The target is a CBS domain-containing protein from Sulfolobaceae.

Target sequence: MIVSQLITKKPVIASKDISIREAAKIMKKEEVGSLVIVDKDYKAIGIVTERDLLYAIADEIPLDKPVSEIMSQNPVTIEENSDISEAVALMTSREIRHLIVVDHDGKVKGVISIRDVARAVGAIALDLAFW

Starting binder: PSKKARAVARLQRQSDETIAKVRRAHRRGDRAATGANIDRLMALLTRLSSKLLEPDPEDDPAEIDRAFDQLLKYLSSVIQEVKEKKAQ

Structure prediction before any mutation:
Amino acid sequence: MIVSQLITKKPVIASKDISIREAAKIMKKEEVGSLVIVDKDYKAIGIVTERDLLYAIADEIPLDKPVSEIMSQNPVTIEENSDISEAVALMTSREIRHLIVVDHDGKVKGVISIRDVARAVGAIALDLAFW
Amino acid sequence: PSKKARAVARLQRQSDETIAKVRRAHRRGDRAATGANIDRLMALLTRLSSKLLEPDPEDDPAEIDRAFDQLLKYLSSVIQEVKEKKAQ
């Protein structure tokens, strides 16, 4: 099973210059747990998660500040044709819960969460039962 | 422990129990029981991951990180077992 098969919808992306408040509004509107921050070439330069928003509020960071102040920079990416086992290995070794899926040119194709991976592993285990 | 921490612990116990049931049913060739427990495992792991991803101001980050590590270990071992099975 390759990681592109886990992508359930178009990636939700934004510029680094939007505010923390605007990032939260986008994530609410699009019903996503993470927001990919991209450059003009659609390459990932950051990721913001619900956990990042929670910590920003707890640290009393003004919500009108740019999202780039709270985002995880140099986010971990995975090539779209990679095996799901590589996704699990990256999440484990890098201690992360979201992976940005990219094409050969590094352009964002989607985001997969540990929830997407767990669902896919359940399907793999079912395949074992029919084997 | 917080309400979330109790829910996570319950889901982990249920996942451990269900993985054991999958393995036992598979070893004895019981395809119906294997399939039923895989469906249950799928639901449990999805709920566990969703619960862990929900931010909660009462979260202890170290406890949440350990729970994610355990979840990833479950996922890795299932993937490895499937790959070994197909290689036979």

All structures here are computed rather than measured, so read every effect on binding as a prediction.

## Variant 1: V82I + K85F

In the binder's third helix, Val82 rests on the target's Ile124 and Leu128, and Lys85 on its Leu128 and Trp131. Does V82I + K85F tighten or loosen the modelled complex?

It tightens it, and this variant becomes the current lead. Ile82 also reaches the target's Ala125, while Phe85 keeps Leu128 but leaves Trp131. Extra hydrocarbon plausibly suits this greasy helix, though neither mutation can claim the credit alone.

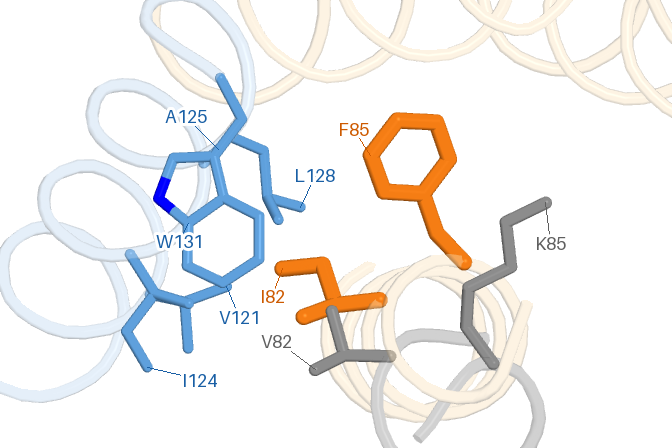
V82I + K85F near target Ile124, Ala125, Leu128 and Trp131, with old side chains gray, new ones orange and target residues blue. Throughout, dashed lines are the polar contacts of just the one model drawn; the description keeps to bonds found in a majority of the models.

## Variant 2: I82L

The binder's Ile82 sits against target Ile124, Ala125 and Leu128. What is I82L likely to do to binding?

Likely next to nothing, so the lead stands. Leucine meets the same residues, suggesting that either branching pattern fits.

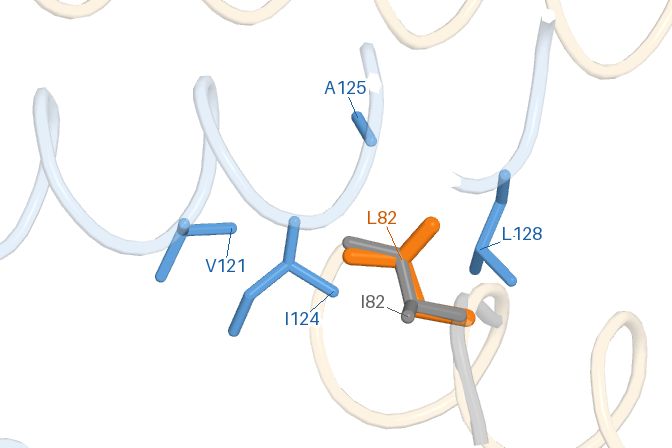
I82L beside target Ile124, Ala125 and Leu128.

## Variant 3: L45N + L75A + F85H

Binder Leu45, in the second helix, grazes the target's Ala118, Leu75 packs against its Ile114 and Ala118, and Phe85 against its Leu128. Does L45N + L75A + F85H improve on the current lead's affinity?

No, predicted affinity is far poorer, and the binder docks differently. Asn45 meets target Val121, Ala75 only brushes Val88 and Val121, and His85 has no stable partner. Stripping away so much hydrophobic surface probably undermines the fit.

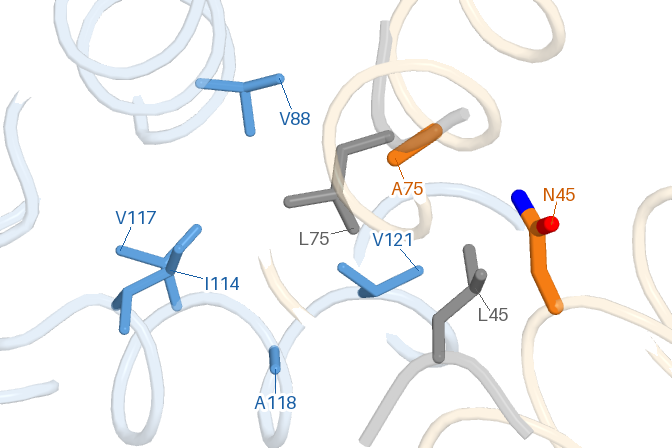
L45N and L75A near target Ile114, Ala118 and Val121.

## Variant 4: P57Y + D59Q + D65W

In the binder's loop, Pro57 touches target Leu54 and Asp59 forms a salt bridge with Arg51. Binder Asp65, in the third helix, pairs with target Arg97. How will P57Y + D59Q + D65W affect complex formation?

Formation is predicted to be strongly disfavoured, with no reliable docking arrangement. Removing the acidic partners of both arginines is a plausible cause.

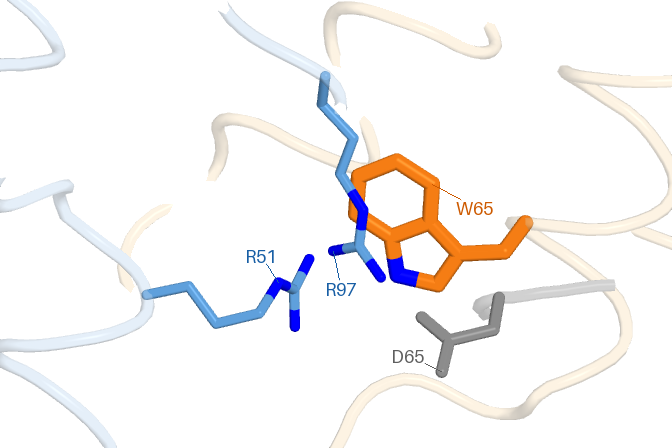
D65W, laid onto the earlier pose, near target Arg51 and Arg97.

## Variant 5: S49W + L53W + P55Y

Binder Ser49 lies against the target's Arg115, Leu53 against its Ile114 and Arg115, and Pro55 against its Glu50, Arg51 and Leu54. Is complex formation favoured or disfavoured by S49W + L53W + P55Y?

Heavily disfavoured in the model, which cannot place the binder with confidence. There may be no room here for three large aromatics.

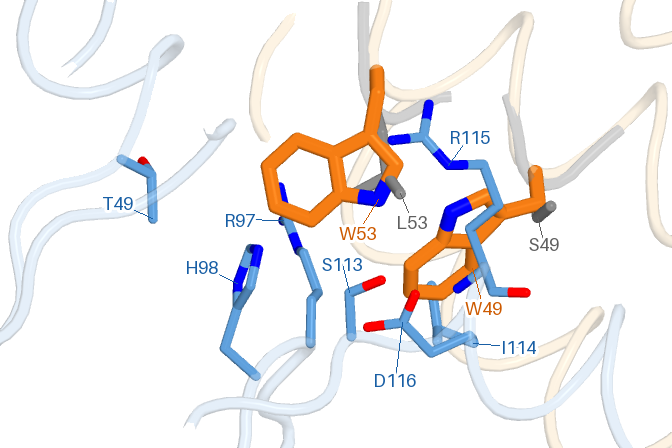
S49W and L53W, laid onto the earlier pose, near target Ile114 and Arg115.

## Variant 6: S49M

The binder's Ser49 presents a small side chain to target Arg115. What does S49M alone do to affinity?

Predicted affinity falls sharply. Met49 adds contact with target Ala118, but binder Leu53 loses Ile114 and binder Leu52 loses its backbone hydrogen bond to Arg51. The longer side chain seems to push its neighbours off the target.

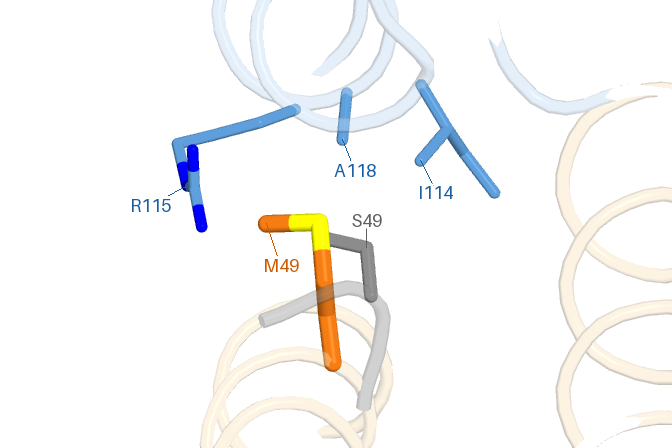
S49M beside target Ile114, Arg115 and Ala118.

## Variant 7: K4R + E54M + L75A

Binder Lys4 sits near the target's like-charged Arg51, which binder Glu54 grazes, while Leu75 covers target Ile114 and Ala118. Does K4R + E54M + L75A tighten or loosen the complex?

It loosens the modelled complex greatly, leaving no dependable pose. L75A also appeared in variant 3, making the missing leucine a suspect, although it is never tested alone.

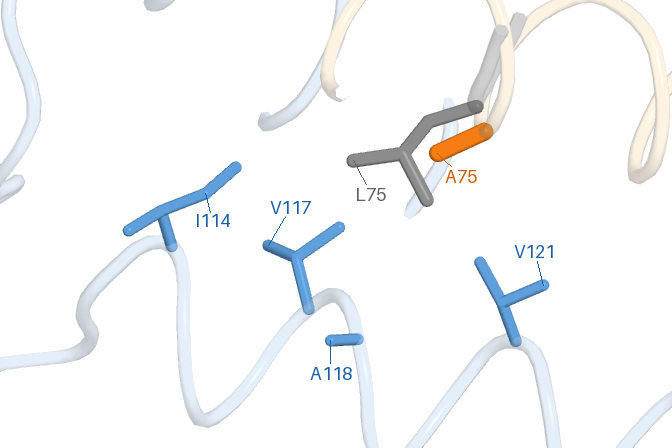
L75A near target Ile114, Ala118 and Val121.

## Variant 8: S50G + L53M + I82L

Binder Ser50 skims the target's Arg115, Leu53 contacts its Ile114 and Arg115, and Ile82 its Ile124, Ala125 and Leu128. What is S50G + L53M + I82L likely to do to binding?

Likely diminish it. Met53 loses Ile114, and Leu82 keeps only Ala125. Since I82L alone was neutral, suspicion falls on the methionine's fit or on glycine, which tends to destabilize helices.

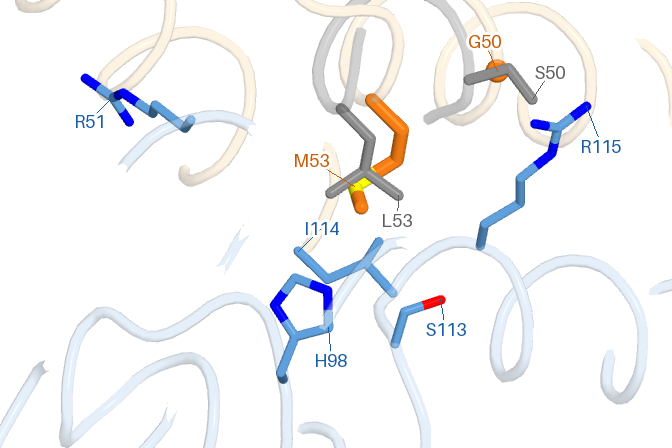
S50G and L53M near target Ile114 and Arg115.

## Variant 9: L72E

Leu72, in the binder's third helix, nestles against target Met91, Thr92 and Ile114. Does L72E give better affinity than the current lead has?

No, computed affinity is poorer. Glutamate keeps the same neighbours, but its charge is probably costly to bury in this largely nonpolar patch.

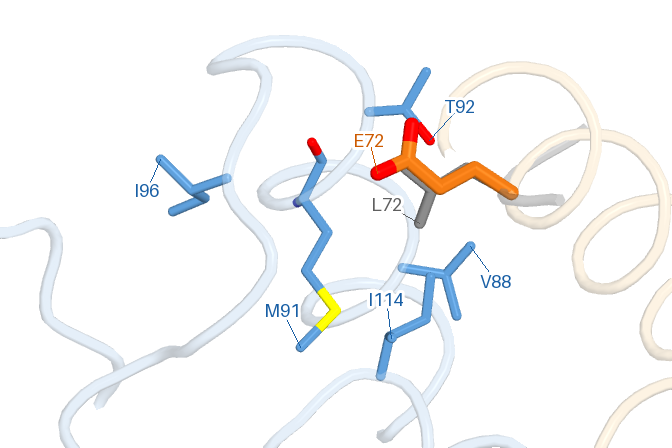
L72E among target Met91, Thr92 and Ile114.

## Variant 10: S50N + I82V

Binder Ser50 lightly touches the target's Arg115, and Ile82 spans its Ile124, Ala125 and Leu128. What should we expect of S50N + I82V?

Complex formation is predicted to be disfavoured. Asn50 gains a hydrogen bond to Arg115, but Val82 no longer reaches Ile124. The lost packing may outweigh an exposed hydrogen bond, though asparagine is also a poor helix former.

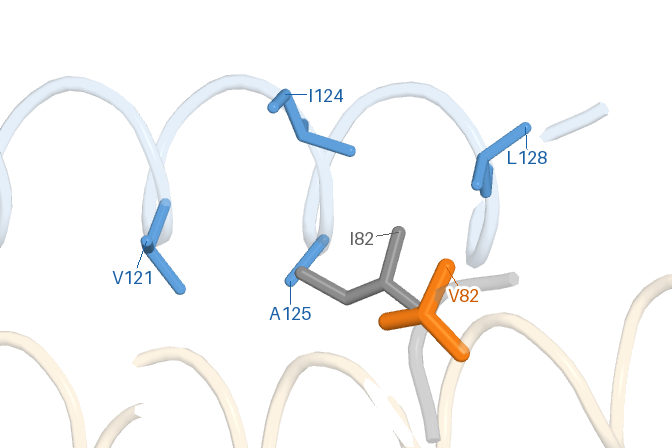
I82V beside target Ile124, Ala125 and Leu128.

## Variant 11: V78I + I79L + F85K

Binder Val78 touches the target's Val121, Ile79 its Ser85, Val88 and Val121, and Phe85 its Leu128. Does V78I + I79L + F85K favour or disfavour complex formation?

The model favours it, making this the current lead. Ile78 stays on Val121, Leu79 adds target Ile84, and the restored Lys85 lies against Trp131. Binder Leu41 and Met42 also pick up target Gly122 and Ala123, respectively. Snugger aliphatic packing may be responsible, and phenylalanine at 85 is evidently dispensable.

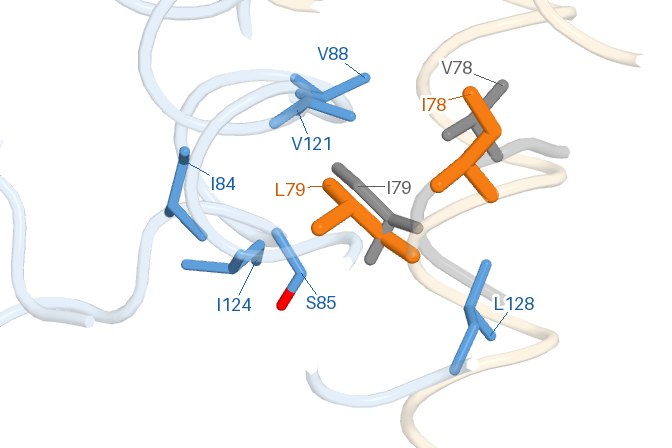
V78I and I79L near target Ile84, Ser85, Val88 and Val121.

## Variant 12: P55Y

Pro55, in the binder's loop, now rests on target Glu50 and Leu54. What effect does P55Y have on affinity?

Predicted affinity drops steeply. Tyr55 keeps only Leu54, and the binder shifts, losing second-helix contacts with target Ala118, Gly122 and Ala123. Proline's compact, rigid ring probably helps seat the loop.

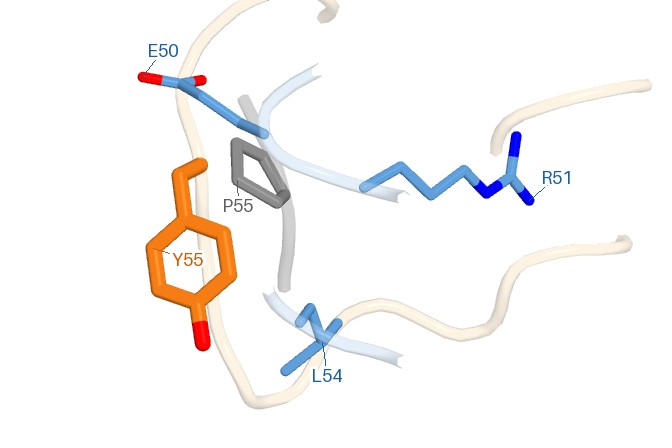
P55Y beside target Glu50, Arg51 and Leu54.

## Variant 13: S49A + L79F

Binder Ser49 meets the target's Ile114 and Arg115, and Leu79 its Ile84, Ser85, Val88 and Val121. Does S49A + L79F tighten or loosen the modelled complex?

It loosens it. Ala49 keeps its partners and Phe79 adds target Ile124, yet the binder's second helix loses target Ala118, Gly122 and Ala123. The ring may act as a wedge, though the two mutations cannot be separated.

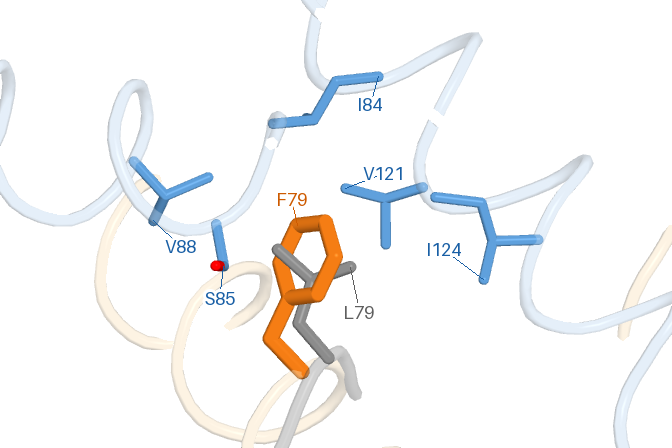
L79F among target Ile84, Val88, Val121 and Ile124.

## Variant 14: H26L + E54R + P57Q

His26, in the binder's first helix, contacts the target's Ala129 and Phe130. In the binder's loop, Glu54 brushes target Arg51 and Pro57 rests on Leu54. What is H26L + E54R + P57Q likely to do to binding?

Likely weaken it greatly. Leu26 and Arg54 make no lasting contact, and Gln57 hardly reaches Leu54. Lost packing at both ends of the interface, plus a positive charge near Arg51, could explain it.

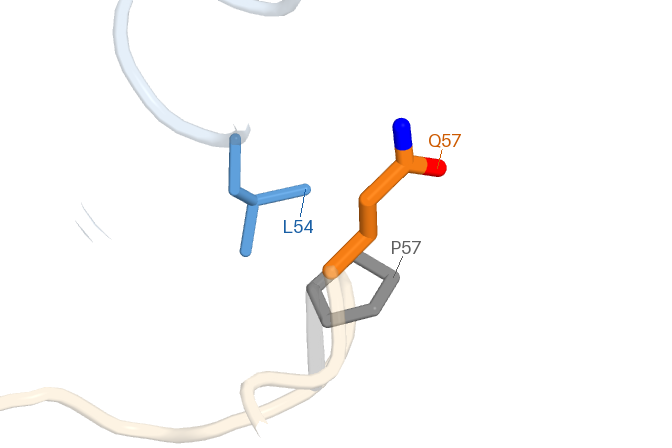
P57Q beside target Leu54.

## Variant 15: I19L

Ile19, in the binder's first helix, packs against target Leu128. Does I19L give better affinity than the current lead has?

Yes, predicted affinity is better, and this becomes the current lead. Leu19 only grazes Leu128, so its own contacts don't explain the gain. Binder His26 now hydrogen-bonds to the backbone of target Ala129 and binder Pro55 touches Arg51, hinting that the helices settle differently.

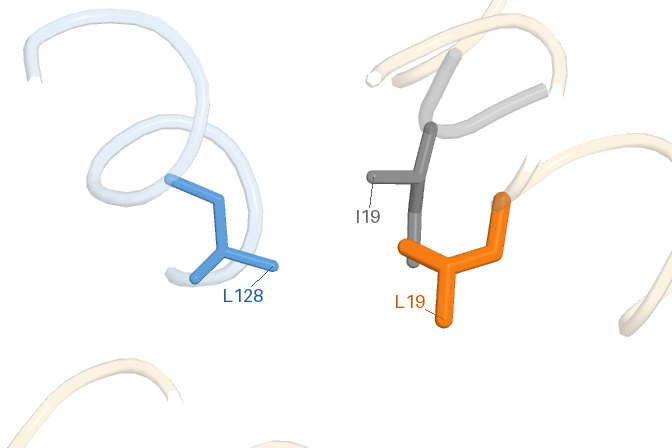
I19L near target Leu128.

## Variant 16: I38L + P61F

Binder Ile38, in the second helix, lies on the target's Ala125 and Leu126, while Pro61, starting the third, skims its Tyr55. How will I38L + P61F affect complex formation?

Formation is predicted to suffer badly. Phe61 packs against target Arg51, Leu54 and Tyr55, but Leu38 loses Leu126 and binder His26 lets go of Ala129. Gains at one end may come at the other's expense.

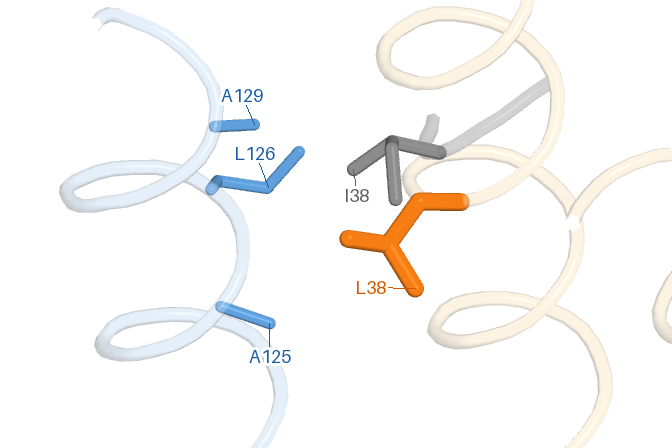
I38L near target Ala125, Leu126 and Ala129, with the old binder laid onto the new pose.

## Variant 17: L41M

The binder's Leu41 sits over target Gly122. Is complex formation favoured or disfavoured by L41M?

Strongly disfavoured, the model says. Met41 finds no steady contact, the pose shifts, and binder His26 again loses Ala129. Glycine leaves a shallow surface that branched leucine may cover better than flexible methionine.

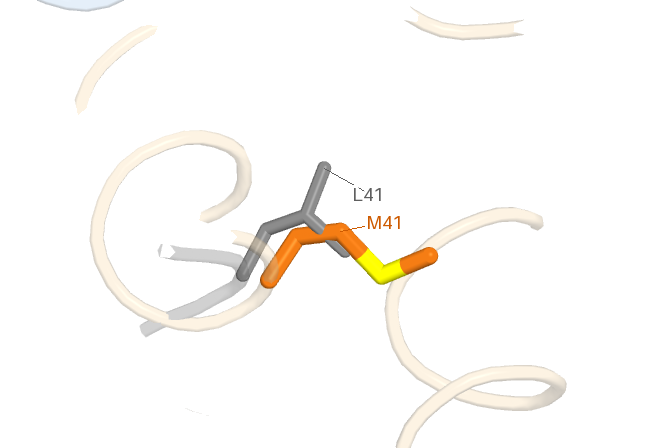
L41M, with the old binder laid onto the new pose and no target residue close enough to draw.

## Variant 18: H26W + L41H + L79E

Binder His26 holds the target's Ala129 and Phe130, Leu41 its Gly122, and Leu79 its Ser85, Val88, Val121 and Ile124. What does H26W + L41H + L79E do to affinity?

Computed affinity decreases greatly. Trp26 moves to target Leu128 without the hydrogen bond, His41 disengages, and Glu79 loses Val121 and Ile124. Any of these could hurt, including the charge on a hydrophobic patch.

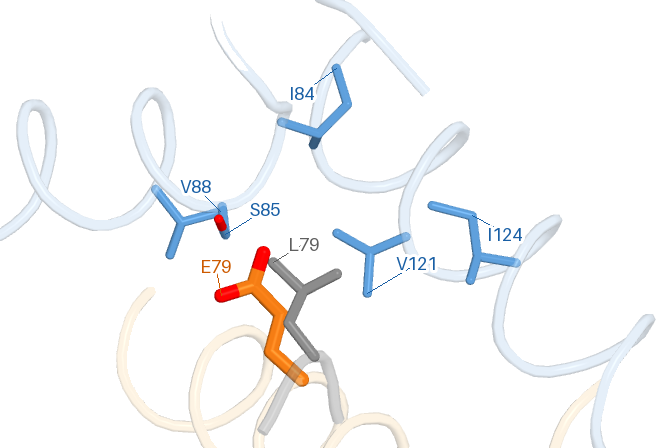
L79E near target Ser85, Val88, Val121 and Ile124.

## Variant 19: V22I + P55K

Binder Val22 has no regular target contact, while Pro55 lies against the target's Glu50, Arg51 and Leu54. Does V22I + P55K tighten or loosen the modelled complex?

It loosens it considerably. Ile22 stays out of contact, and Lys55 forms a salt bridge with Glu50 but gives up Arg51 and Leu54. As with P55Y, losing proline is the likely problem, though V22I may contribute.

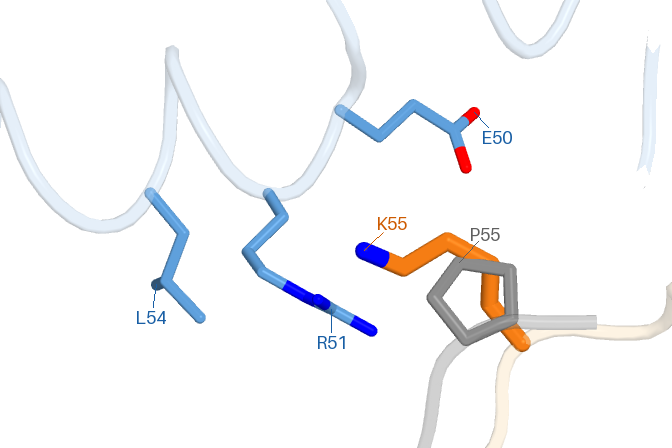
P55K beside target Glu50, Arg51 and Leu54.

## What this target wants

The best design is variant 15, which carries I19L + V78I + I79L + V82I and is predicted to bind far better than the start.

Final binder: PSKKARAVARLQRQSDETLAKVRRAHRRGDRAATGANIDRLMALLTRLSSKLLEPDPEDDPAEIDRAFDQLLKYLSSILQEIKEKKAQ

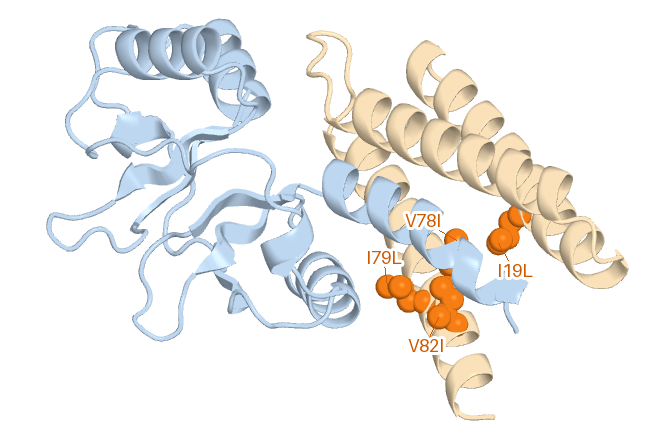
The final complex, with the target pale blue, the binder pale orange and side chains that differ from the start as orange spheres.

The predictions favor branched aliphatic side chains against the target's helix from Ile114 to Phe130 and the neighbouring patch around Val88 and Met91. On the binder, that means leucine at 41, 72, 75 and 79, isoleucine at 38 and 78, and isoleucine or leucine at 82, with Leu19 helping from the edge. The evidence is most direct at 19, 41, 72 and 82, which were changed alone.

Around that core, they favor a small residue at binder position 49, proline at 55, His26 against the target's Ala129 backbone, and Asp59 and Asp65 facing target Arg51 and Arg97, though the histidine and aspartates were only changed in combination. They argue against burying charge in the hydrophobic face, trimming its leucines, or adding bulk that gains a local contact while unseating the rest of the binder.